# Side-chain requirements of a minibinder against acetolactate synthase

The surface covered by the binder was a stretch of β-strands, bordered by loops and a helix, on acetolactate synthase from Paracoccaceae; the sequence used may represent a single domain. It mixed aromatic and aliphatic side chains with charged ones, and an 80-residue minibinder lay across it. All structures and binding effects described here were computational predictions rather than measurements.

Target sequence: MAVPSGQAVSLQDVIWNVPGPEGMTLRFRFLAPGIAPGGGVDFDTASADMQHLCDSFALPRIAAQGPHPEQVIISMSDVAVAFGEAAPEATQYFEAFRIEDGACIWEIY

Starting binder sequence: NNLKAKTEFERRVVEEIIELLREFKKKEGQDEREFIKLAIRKKMKEIFSIEDVIKFHKQLAKVFVSGNPDELIEVFKEIL

In silico complex, binder last:
């Protein structure tokens, strides 16, 4: 799927109803080989791509389902990692968003 | 970093952030580490400006890649 950086991104899975400190989360987990060390995609670039994935991929799928989660988690991993498992050799980024007025708001704000 | 905690509330929040960073060091699962990152960000937003929260968030992202929070723990200890 297309992201601002042009890196390769694919959906690994979606995890529903995971507790977080701000409430229940919906997690869209992506594979992005380009975030690996030496792959050319740094944290700031990956963060912009994750914002786009929330707005373009996650939000339309949530909007079709009625009540939305308290947070949307967008994550990237350079290799597939089973949810809940340790993967010290994988490069992983994630960001949390809330939904306001039909948009994903990065939870740093 | 010239930040200092000025009130008992601010010091308590900084102490909680340090404890969460220590808990991160003990956790290995993606879900547990993600929970801790989000909890730390929530605490930072209680007492720091948005500019400082963004700066710390970038440092925290490096900790999650490296697995070692010790340098960031020392940063928060200096804020106490």
């Amino acid at each position: 799927m297309a992201v601002p950086s042009g890196q390769a991104v694919s959906l690994q899975d979606v995890i529903w109803n995971v507790p977080g400190p701000e409430g229940m989360t919906l997690r869209f987990r992506f594979l992005a080989p380009g975030i690996a060390p030496g792959g050319g995609v740094d944290f700031d670039t990956a963060s912009a791509d994750m914002q786009h994935l929330c707005d373009s991929f996650a939000l339309p799928r949530i909007a079709a389902q009625g009540p939305h989660p308290e947070q949307v988690i967008i994550s990237m991993s350079d290799v597939a990692v089973a949810f809940g498992e340790a993967a010290p050799e994988a490069t992983q980024y994630f960001e949390a968003f809330r939904i306001e007025d039909g948009a994903c708001i990065w939870e740093i704000y | 970093n010239n930040l200092k905690a000025k009130t008992e509330f601010e010091r308590r929040v900084v102490e909680e952030i340090i404890e969460l960073l220590r808990e991160f060091k003990k956790k290995e699962g993606q879900d547990e580490r993600e929970f801790i990152k989000l909890a730390i960000r929530k605490k930072m937003k209680e007492i720091f400006s948005i500019e400082d929260v963004i700066k710390f968030h970038k440092q925290l992202a490096k900790v999650f890649v490296s697995g070692n929070p010790d340098e960031l723990i020392e940063v928060f200890k200096e804020i106490l």

In the starting model, binder helix 2 ran from the target's Phe83 and Gln92, across Arg27 and Phe94, to Pro21 and the C-terminal residues Glu107 to Tyr109. Binder helix 3 covered the target's Ile108, Trp106, Phe43 and Tyr93. Each mutant was made from the running best, initially the starting design, and compared with it.

## The loops and margins of the site

When Phe35Tyr and Lys58Arg were introduced together, the predicted verdict for binding was no change. In helix 2, Tyr35 lay against the target's Gly20 and Pro21 as phenylalanine had. In helix 3, Arg58 preserved the salt bridge to the target's Asp44 but not the lysine's contact with Phe43. Binder Glu34 and His57 also lost packing against Arg27 and Glu95, respectively. The retained ring and positive charge probably preserved what mattered, and the starting design remained the running best.

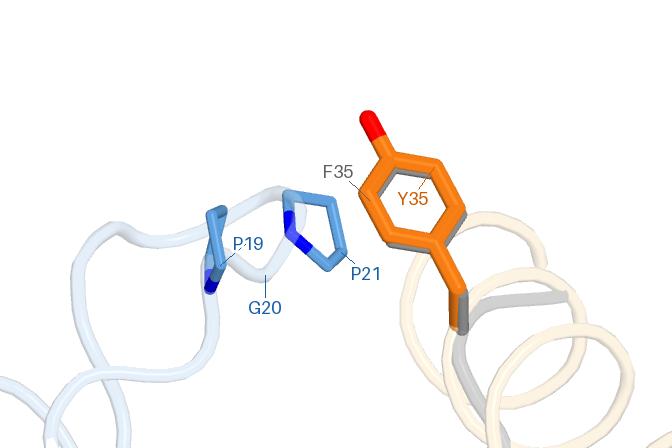
Phe35Tyr beside target Pro19, Gly20 and Pro21, with the old side chain in gray, the new one in orange and target residues in blue. Here and below, any dashes link polar atoms that lie close in one sampled model; some don't hold up in repeat predictions, and the text doesn't count them.

Versus the running best, the double mutant Phe35Leu and Val53Ile was predicted to bind worse. The binder adopted a different pose, in which Leu35 had no consistent partner in place of the Gly20–Pro21 loop, and residue 53 of helix 3 had moved from the target's Ile108 to Phe94. Both mutations kept hydrophobic character while altering shape, but this mutant could not separate their effects.

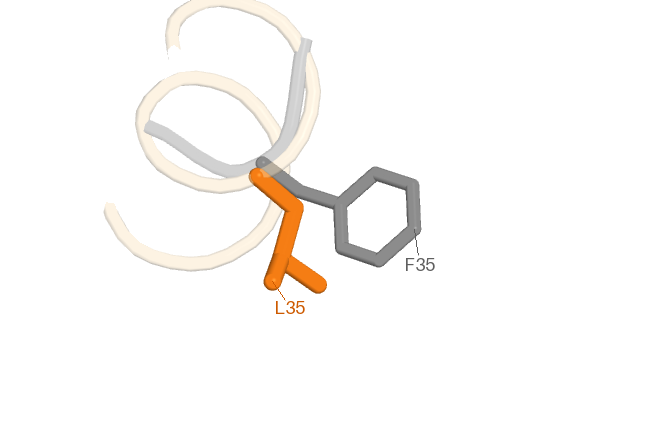
Phe35Leu, with the old binder laid onto the new pose and no target residue near enough to draw.

The computed outcome for Gln30Ser was flat for binding. In helix 2, the glutamine had hydrogen-bonded to the target's Arg29 and Gln92, whereas the shorter serine only grazed Gly84. The salt bridge from binder Lys37 to Glu95 and the hydrogen bond from binder Lys45 to the Tyr109 backbone also disappeared. These polar links seemed to contribute little, perhaps because water competes for such groups.

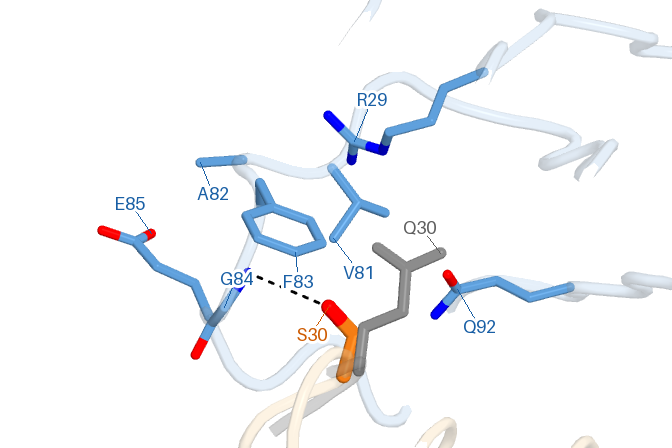
Gln30Ser among target Arg29, Phe83, Gly84, Glu85 and Gln92.

The Leu38His mutant, set against the running best, was modelled as an equivalent binder. In helix 2, the leucine had rested on the target's Pro21 and Phe94, but the more polar histidine made no lasting contact and the pose changed. The contacts did not explain the level outcome, and the mutation was not kept.

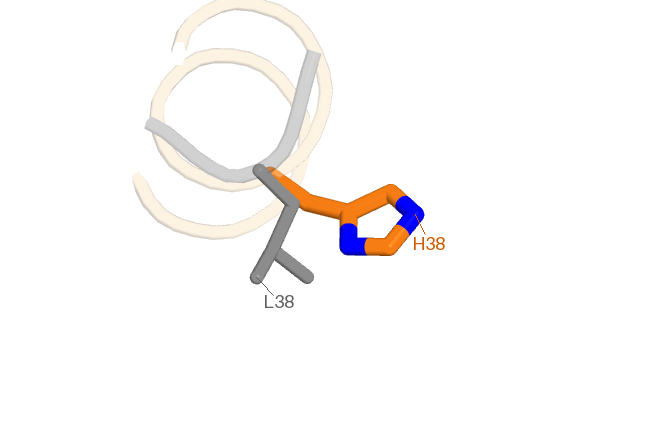
Leu38His, with the old binder superposed on the new pose and no target residue within drawing range.

Glu28Asp likewise gave parity in predicted affinity. This binder loop residue had only brushed the target's Glu85, Ala86 and Ala87, and the shorter aspartate settled against Ala86. Small gains elsewhere, including a hydrogen bond from binder Lys42 to the Pro21 backbone, came with the loss of contacts from binder Lys37 and His57 to Glu95. A conservative change at the rim was apparently of little consequence.

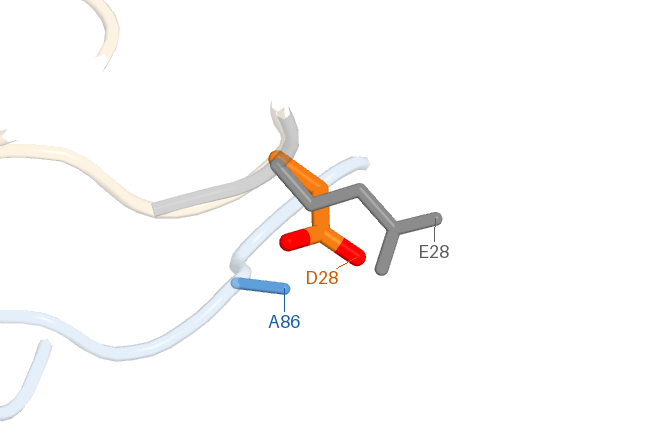
Glu28Asp next to target Ala86.

## The Ile108 patch and the Phe83 and Pro21 loops

With Arg41Met and His57Lys introduced together, the prediction was impaired binding. Arg41, in helix 2, had formed a salt bridge with the target's Glu95 and lain along Glu107 and Ile108. His57, in helix 3, had hydrogen-bonded to Glu95 while nestling among Phe43, Trp106 and Ile108. The mutant could not be placed reliably on the target, so its contacts were unknown. Both partners of Glu95 had changed at once, and neither mutation could be blamed on this evidence.

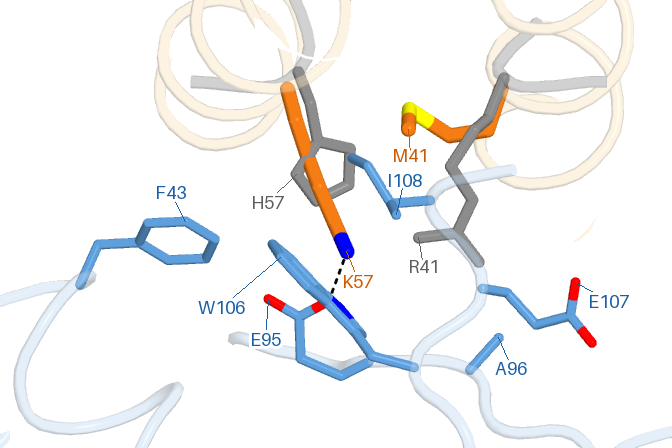
His57Lys and Arg41Met with target Phe43, Glu95, Trp106, Glu107 and Ile108.

Relative to the running best, Asp31Asn was expected to bind less well. The asparagine, in helix 2, still touched the target's Phe83, but more distant links lapsed, including those from binder Lys58 to Asp44 and binder Lys45 to Tyr109. Since aspartate and asparagine are close in size, the negative charge may have mattered, possibly through attraction to the target's nearby Arg27, although the starting model showed no such salt bridge.

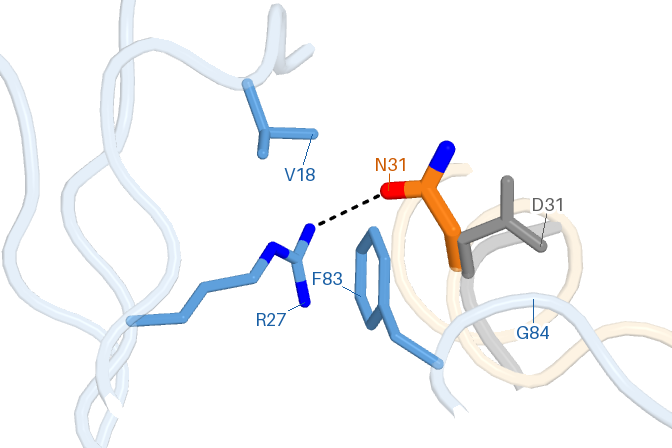
Asp31Asn with target Val18, Arg27, Phe83 and Gly84.

Computed against the running best, Val53Ser combined with Lys58Asn was strongly negative for binding. No dependable pose emerged. The pair placed a small polar group where valine had met the target's Ile108, and removed the lysine that had reached Phe43 and paired with Asp44. Either change could have loosened helix 3, and their shares were unresolved.

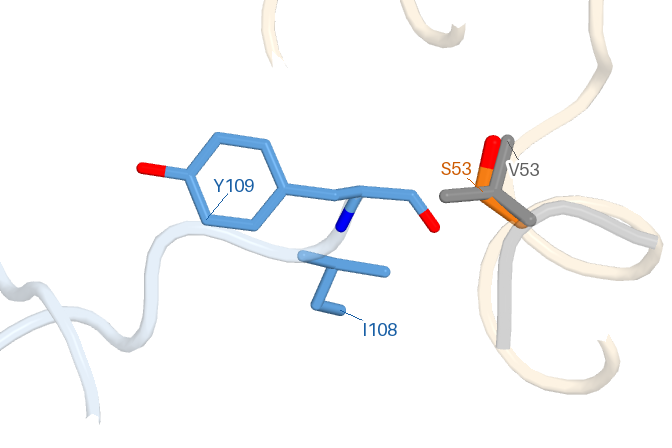
Val53Ser near target Ile108 and Tyr109.

The Leu38Phe mutant was predicted to be about as strong a binder as the running best. As with histidine, the pose changed, and the new ring found no regular partner to replace the target's Pro21 and Phe94. Rings seemed hard to accommodate here in the original arrangement, although the contacts again left the level outcome unexplained.

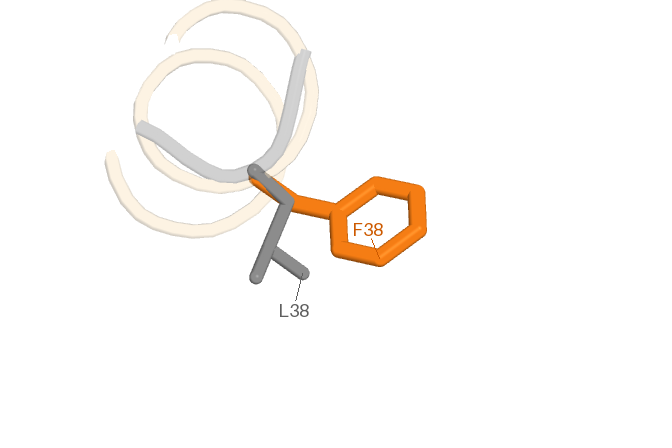
Leu38Phe, with the old binder laid onto the new pose and no target residue close enough to appear.

Val53Ile alone brought a loss of predicted affinity. Valine had fitted against the target's Ile108, yet one extra methylene left the binder without a trustworthy pose. The space was probably tight, and this mutation could have accounted for the earlier decline alongside Phe35Leu. The starting design was still the running best.

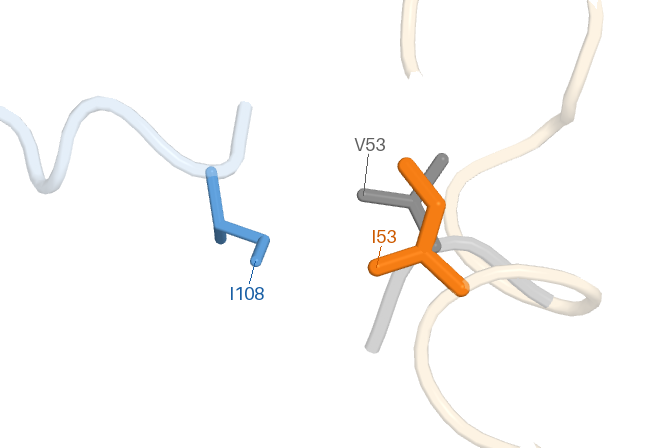
Val53Ile beside target Ile108, with the mutant laid onto the earlier design's pose.

## Helix 2 across the strands

When Arg41Met was introduced on its own, the predicted verdict was improvement. Methionine gave up the salt bridge to the target's Glu95 but stayed against Glu107 and Ile108. Binder Leu38 gained contact with Ile73 and binder Asp31 with Gly84, while binder Gln30 and His57 lost some packing. A flexible, uncharged chain may have covered Ile108 without the cost of stripping water from arginine. The result also implicated His57Lys in the earlier double mutant. Arg41Met was carried forward in the new running best.

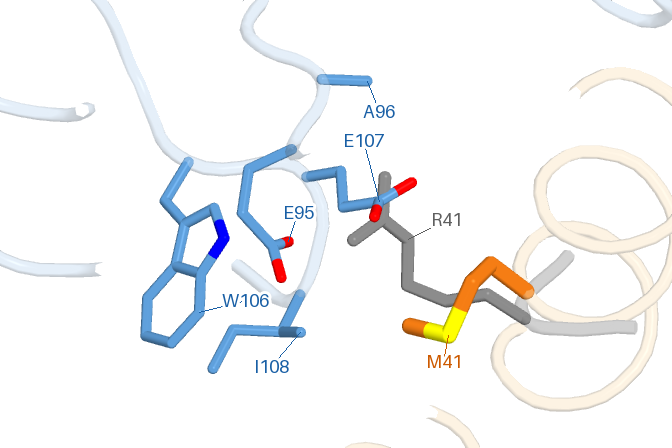
Arg41Met with target Glu95, Ala96, Trp106, Glu107 and Ile108.

Versus this running best, Glu34Phe was modelled to bind worse. In helix 2, the glutamate had formed a salt bridge with the target's Arg27 and touched Phe94; the phenylalanine instead spread over Ile73, Phe94, Glu95 and Ala96. Binder Asp31 took over the bridge to Arg27, but binder Gln30 lost its hydrogen bonds to Arg29 and Gln92, and binder Lys37 left Phe94. The rigid ring may have gained its contacts by displacing its neighbours.

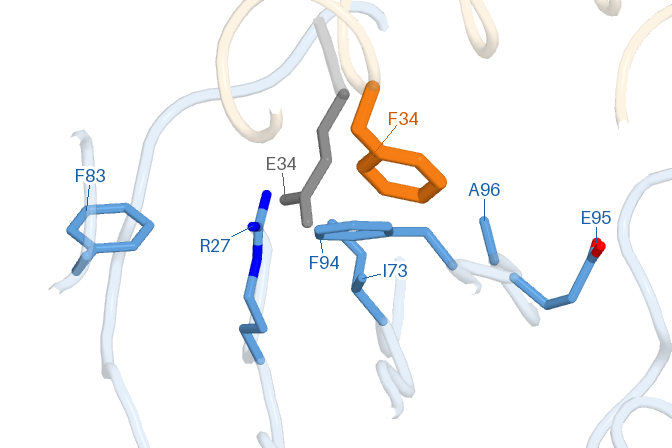
Glu34Phe among target Arg27, Ile73, Phe94, Glu95 and Ala96.

The computed effect of Gln30Arg on binding was neutral. Arginine kept the hydrogen bond to the target's Gln92 and lay against that residue, but lost the bond to Arg29. Together with the serine result, this suggested a position tolerant of polar side chains of very different lengths.

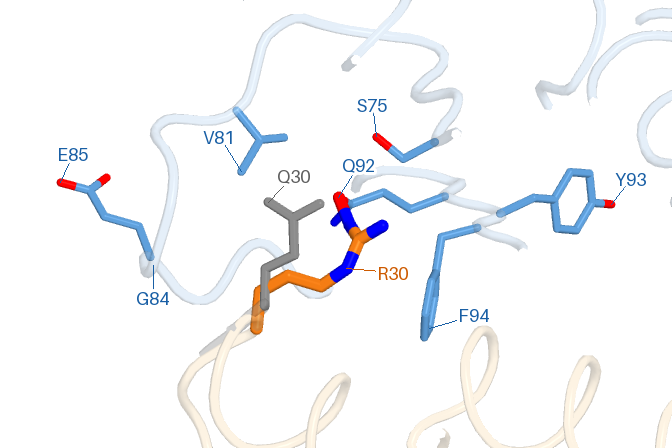
Gln30Arg with target Ser75, Gly84, Glu85, Gln92 and Phe94.

The Leu38Met mutant, set against the running best, was an equivalent binder in the prediction. Methionine retained the target's Pro21 and Ile73 and exchanged Phe94 for Ala96, while binder Lys45 gained contact with Ile108. Unlike the rings, this flexible chain stayed in the hydrophobic patch, but it offered no evident advantage and leucine was retained.

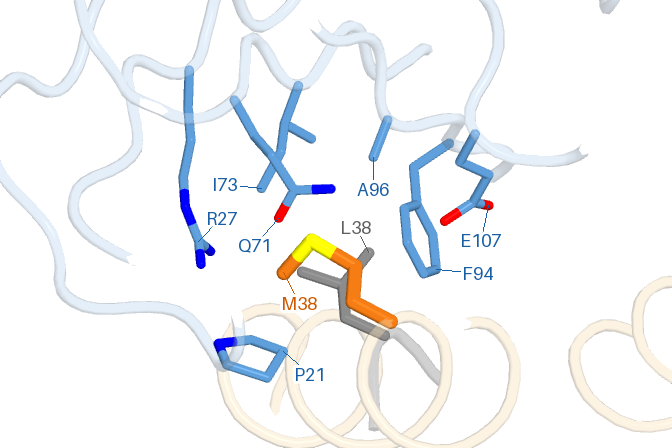
Leu38Met among target Pro21, Ile73, Phe94 and Ala96.

Lys42Val left predicted affinity essentially where it had been. Both side chains touched the target's Glu22 from helix 2. The lysine had formed no salt bridge with that glutamate, which may explain why its charge was dispensable. The running best was unchanged.

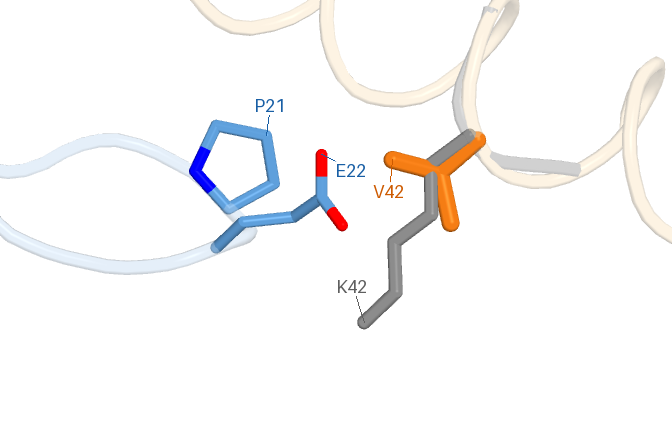
Lys42Val beside target Pro21 and Glu22.

## The surroundings of Phe94 and Asp44

With Gln30Ser and Glu34Met introduced together, binding was predicted to improve. Ser30 held the hydrogen bond to the target's Gln92 but not to Arg29. Met34 surrendered the salt bridge to Arg27, remained against Arg27 and Phe94, and reached Ile73. Binder Asp31 now paired with Arg27 and hydrogen-bonded to the Gly84 backbone. Binder Phe35 shifted from Pro21 towards Val18, and binder Lys37 lost its bond to the Phe94 backbone.

Methionine may have adapted to the hydrophobic surface more readily than phenylalanine. However, Glu34Met was never tested alone, and Gln30Ser had been tested singly only in the starting design, so the credit belonged to the pair. Both joined Arg41Met in the running best.

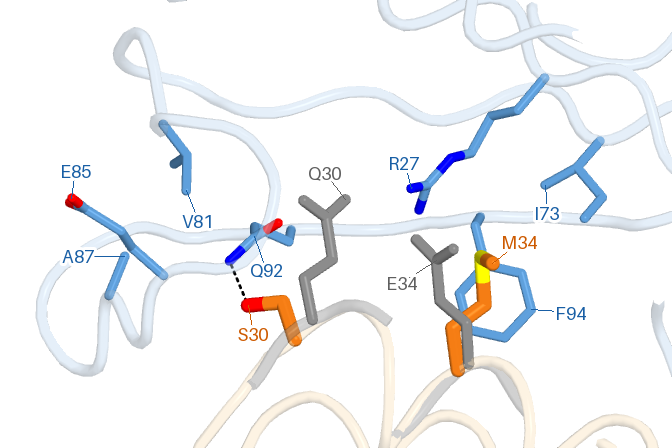
Gln30Ser and Glu34Met with target Arg27, Ile73, Glu85, Gln92 and Phe94.

Compared with the running best, Lys58Arg was expected to bind equally well. In this background the lysine had no persistent target contact, whereas arginine formed a salt bridge with the target's Asp44. The added ion pair, probably exposed to water, brought no discernible benefit, and lysine stayed.

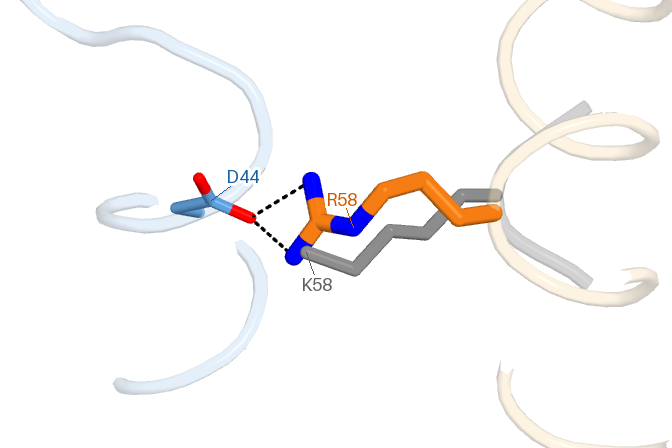
Lys58Arg opposite target Asp44.

The computed outcome for Lys37Leu was strongly positive for binding. In helix 2, the lysine had lain on the target's Phe94 and, in this background, formed a salt bridge with Glu107. Leucine kept only the Phe94 contact. Elsewhere, binder Met41 regained Ile108, binder Ile54 met Trp106, and binder Lys58 recovered its bridge to Asp44. A helix-favoring hydrophobic residue probably covered the aromatic ring at a lower desolvation cost, letting both helices settle. The mutation was kept.

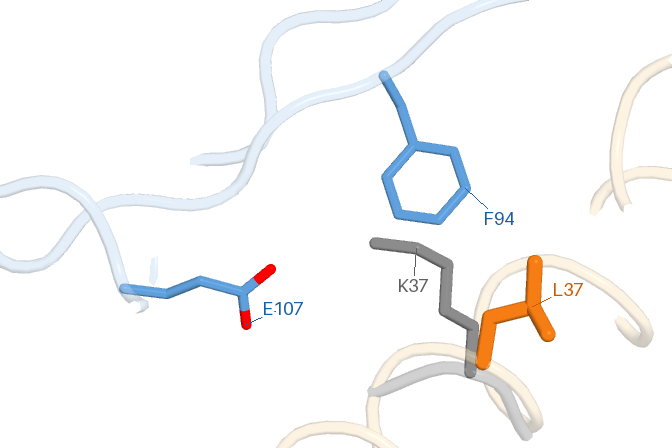
Lys37Leu with target Phe94 and Glu107.

## The interface as a whole

The best design overall carried Gln30Ser, Glu34Met, Lys37Leu and Arg41Met. It was predicted to bind far better than the starting design, and its interface was modelled with confidence.

Final binder sequence: NNLKAKTEFERRVVEEIIELLREFKKKEGSDERMFILLAIMKKMKEIFSIEDVIKFHKQLAKVFVSGNPDELIEVFKEIL

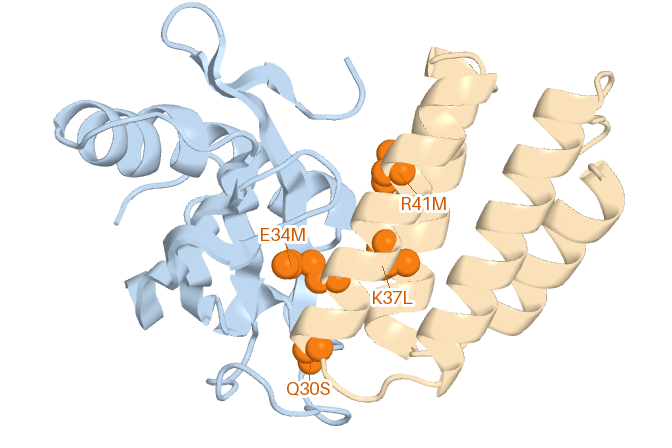
The whole final complex, with the target in pale blue, the binder in pale orange and the side chains that differ from the start as orange spheres.

The predictions favored a hydrophobic face on helix 2, with binder Met34, Leu37 and Leu38 around the target's Phe94, and Met41 against Ile108. Aliphatic side chains suited these positions, even at the expense of salt bridges. Binder position 35 accommodated phenylalanine or tyrosine against the Gly20 loop. On helix 3, the models favored keeping compact Val53 against Ile108, and His57, which combined packing among Phe43, Trp106 and Ile108 with a hydrogen bond to Glu95. Binder Ile50, Ile54, Ala61, Phe64 and Val65 completed the hydrophobic cover but were never varied.

Among the charged residues, the predictions supported aspartate at binder position 31, which ultimately paired with the target's Arg27, and accepted lysine or arginine at 58. Positions 28, 30 and 42 tolerated the substitutions tried. The changes to avoid, on the computed evidence, were phenylalanine at 34, asparagine at 31, isoleucine at 53, Val53Ser combined with Lys58Asn, and probably lysine at 57, while rings at 38 altered the pose without predicted gain.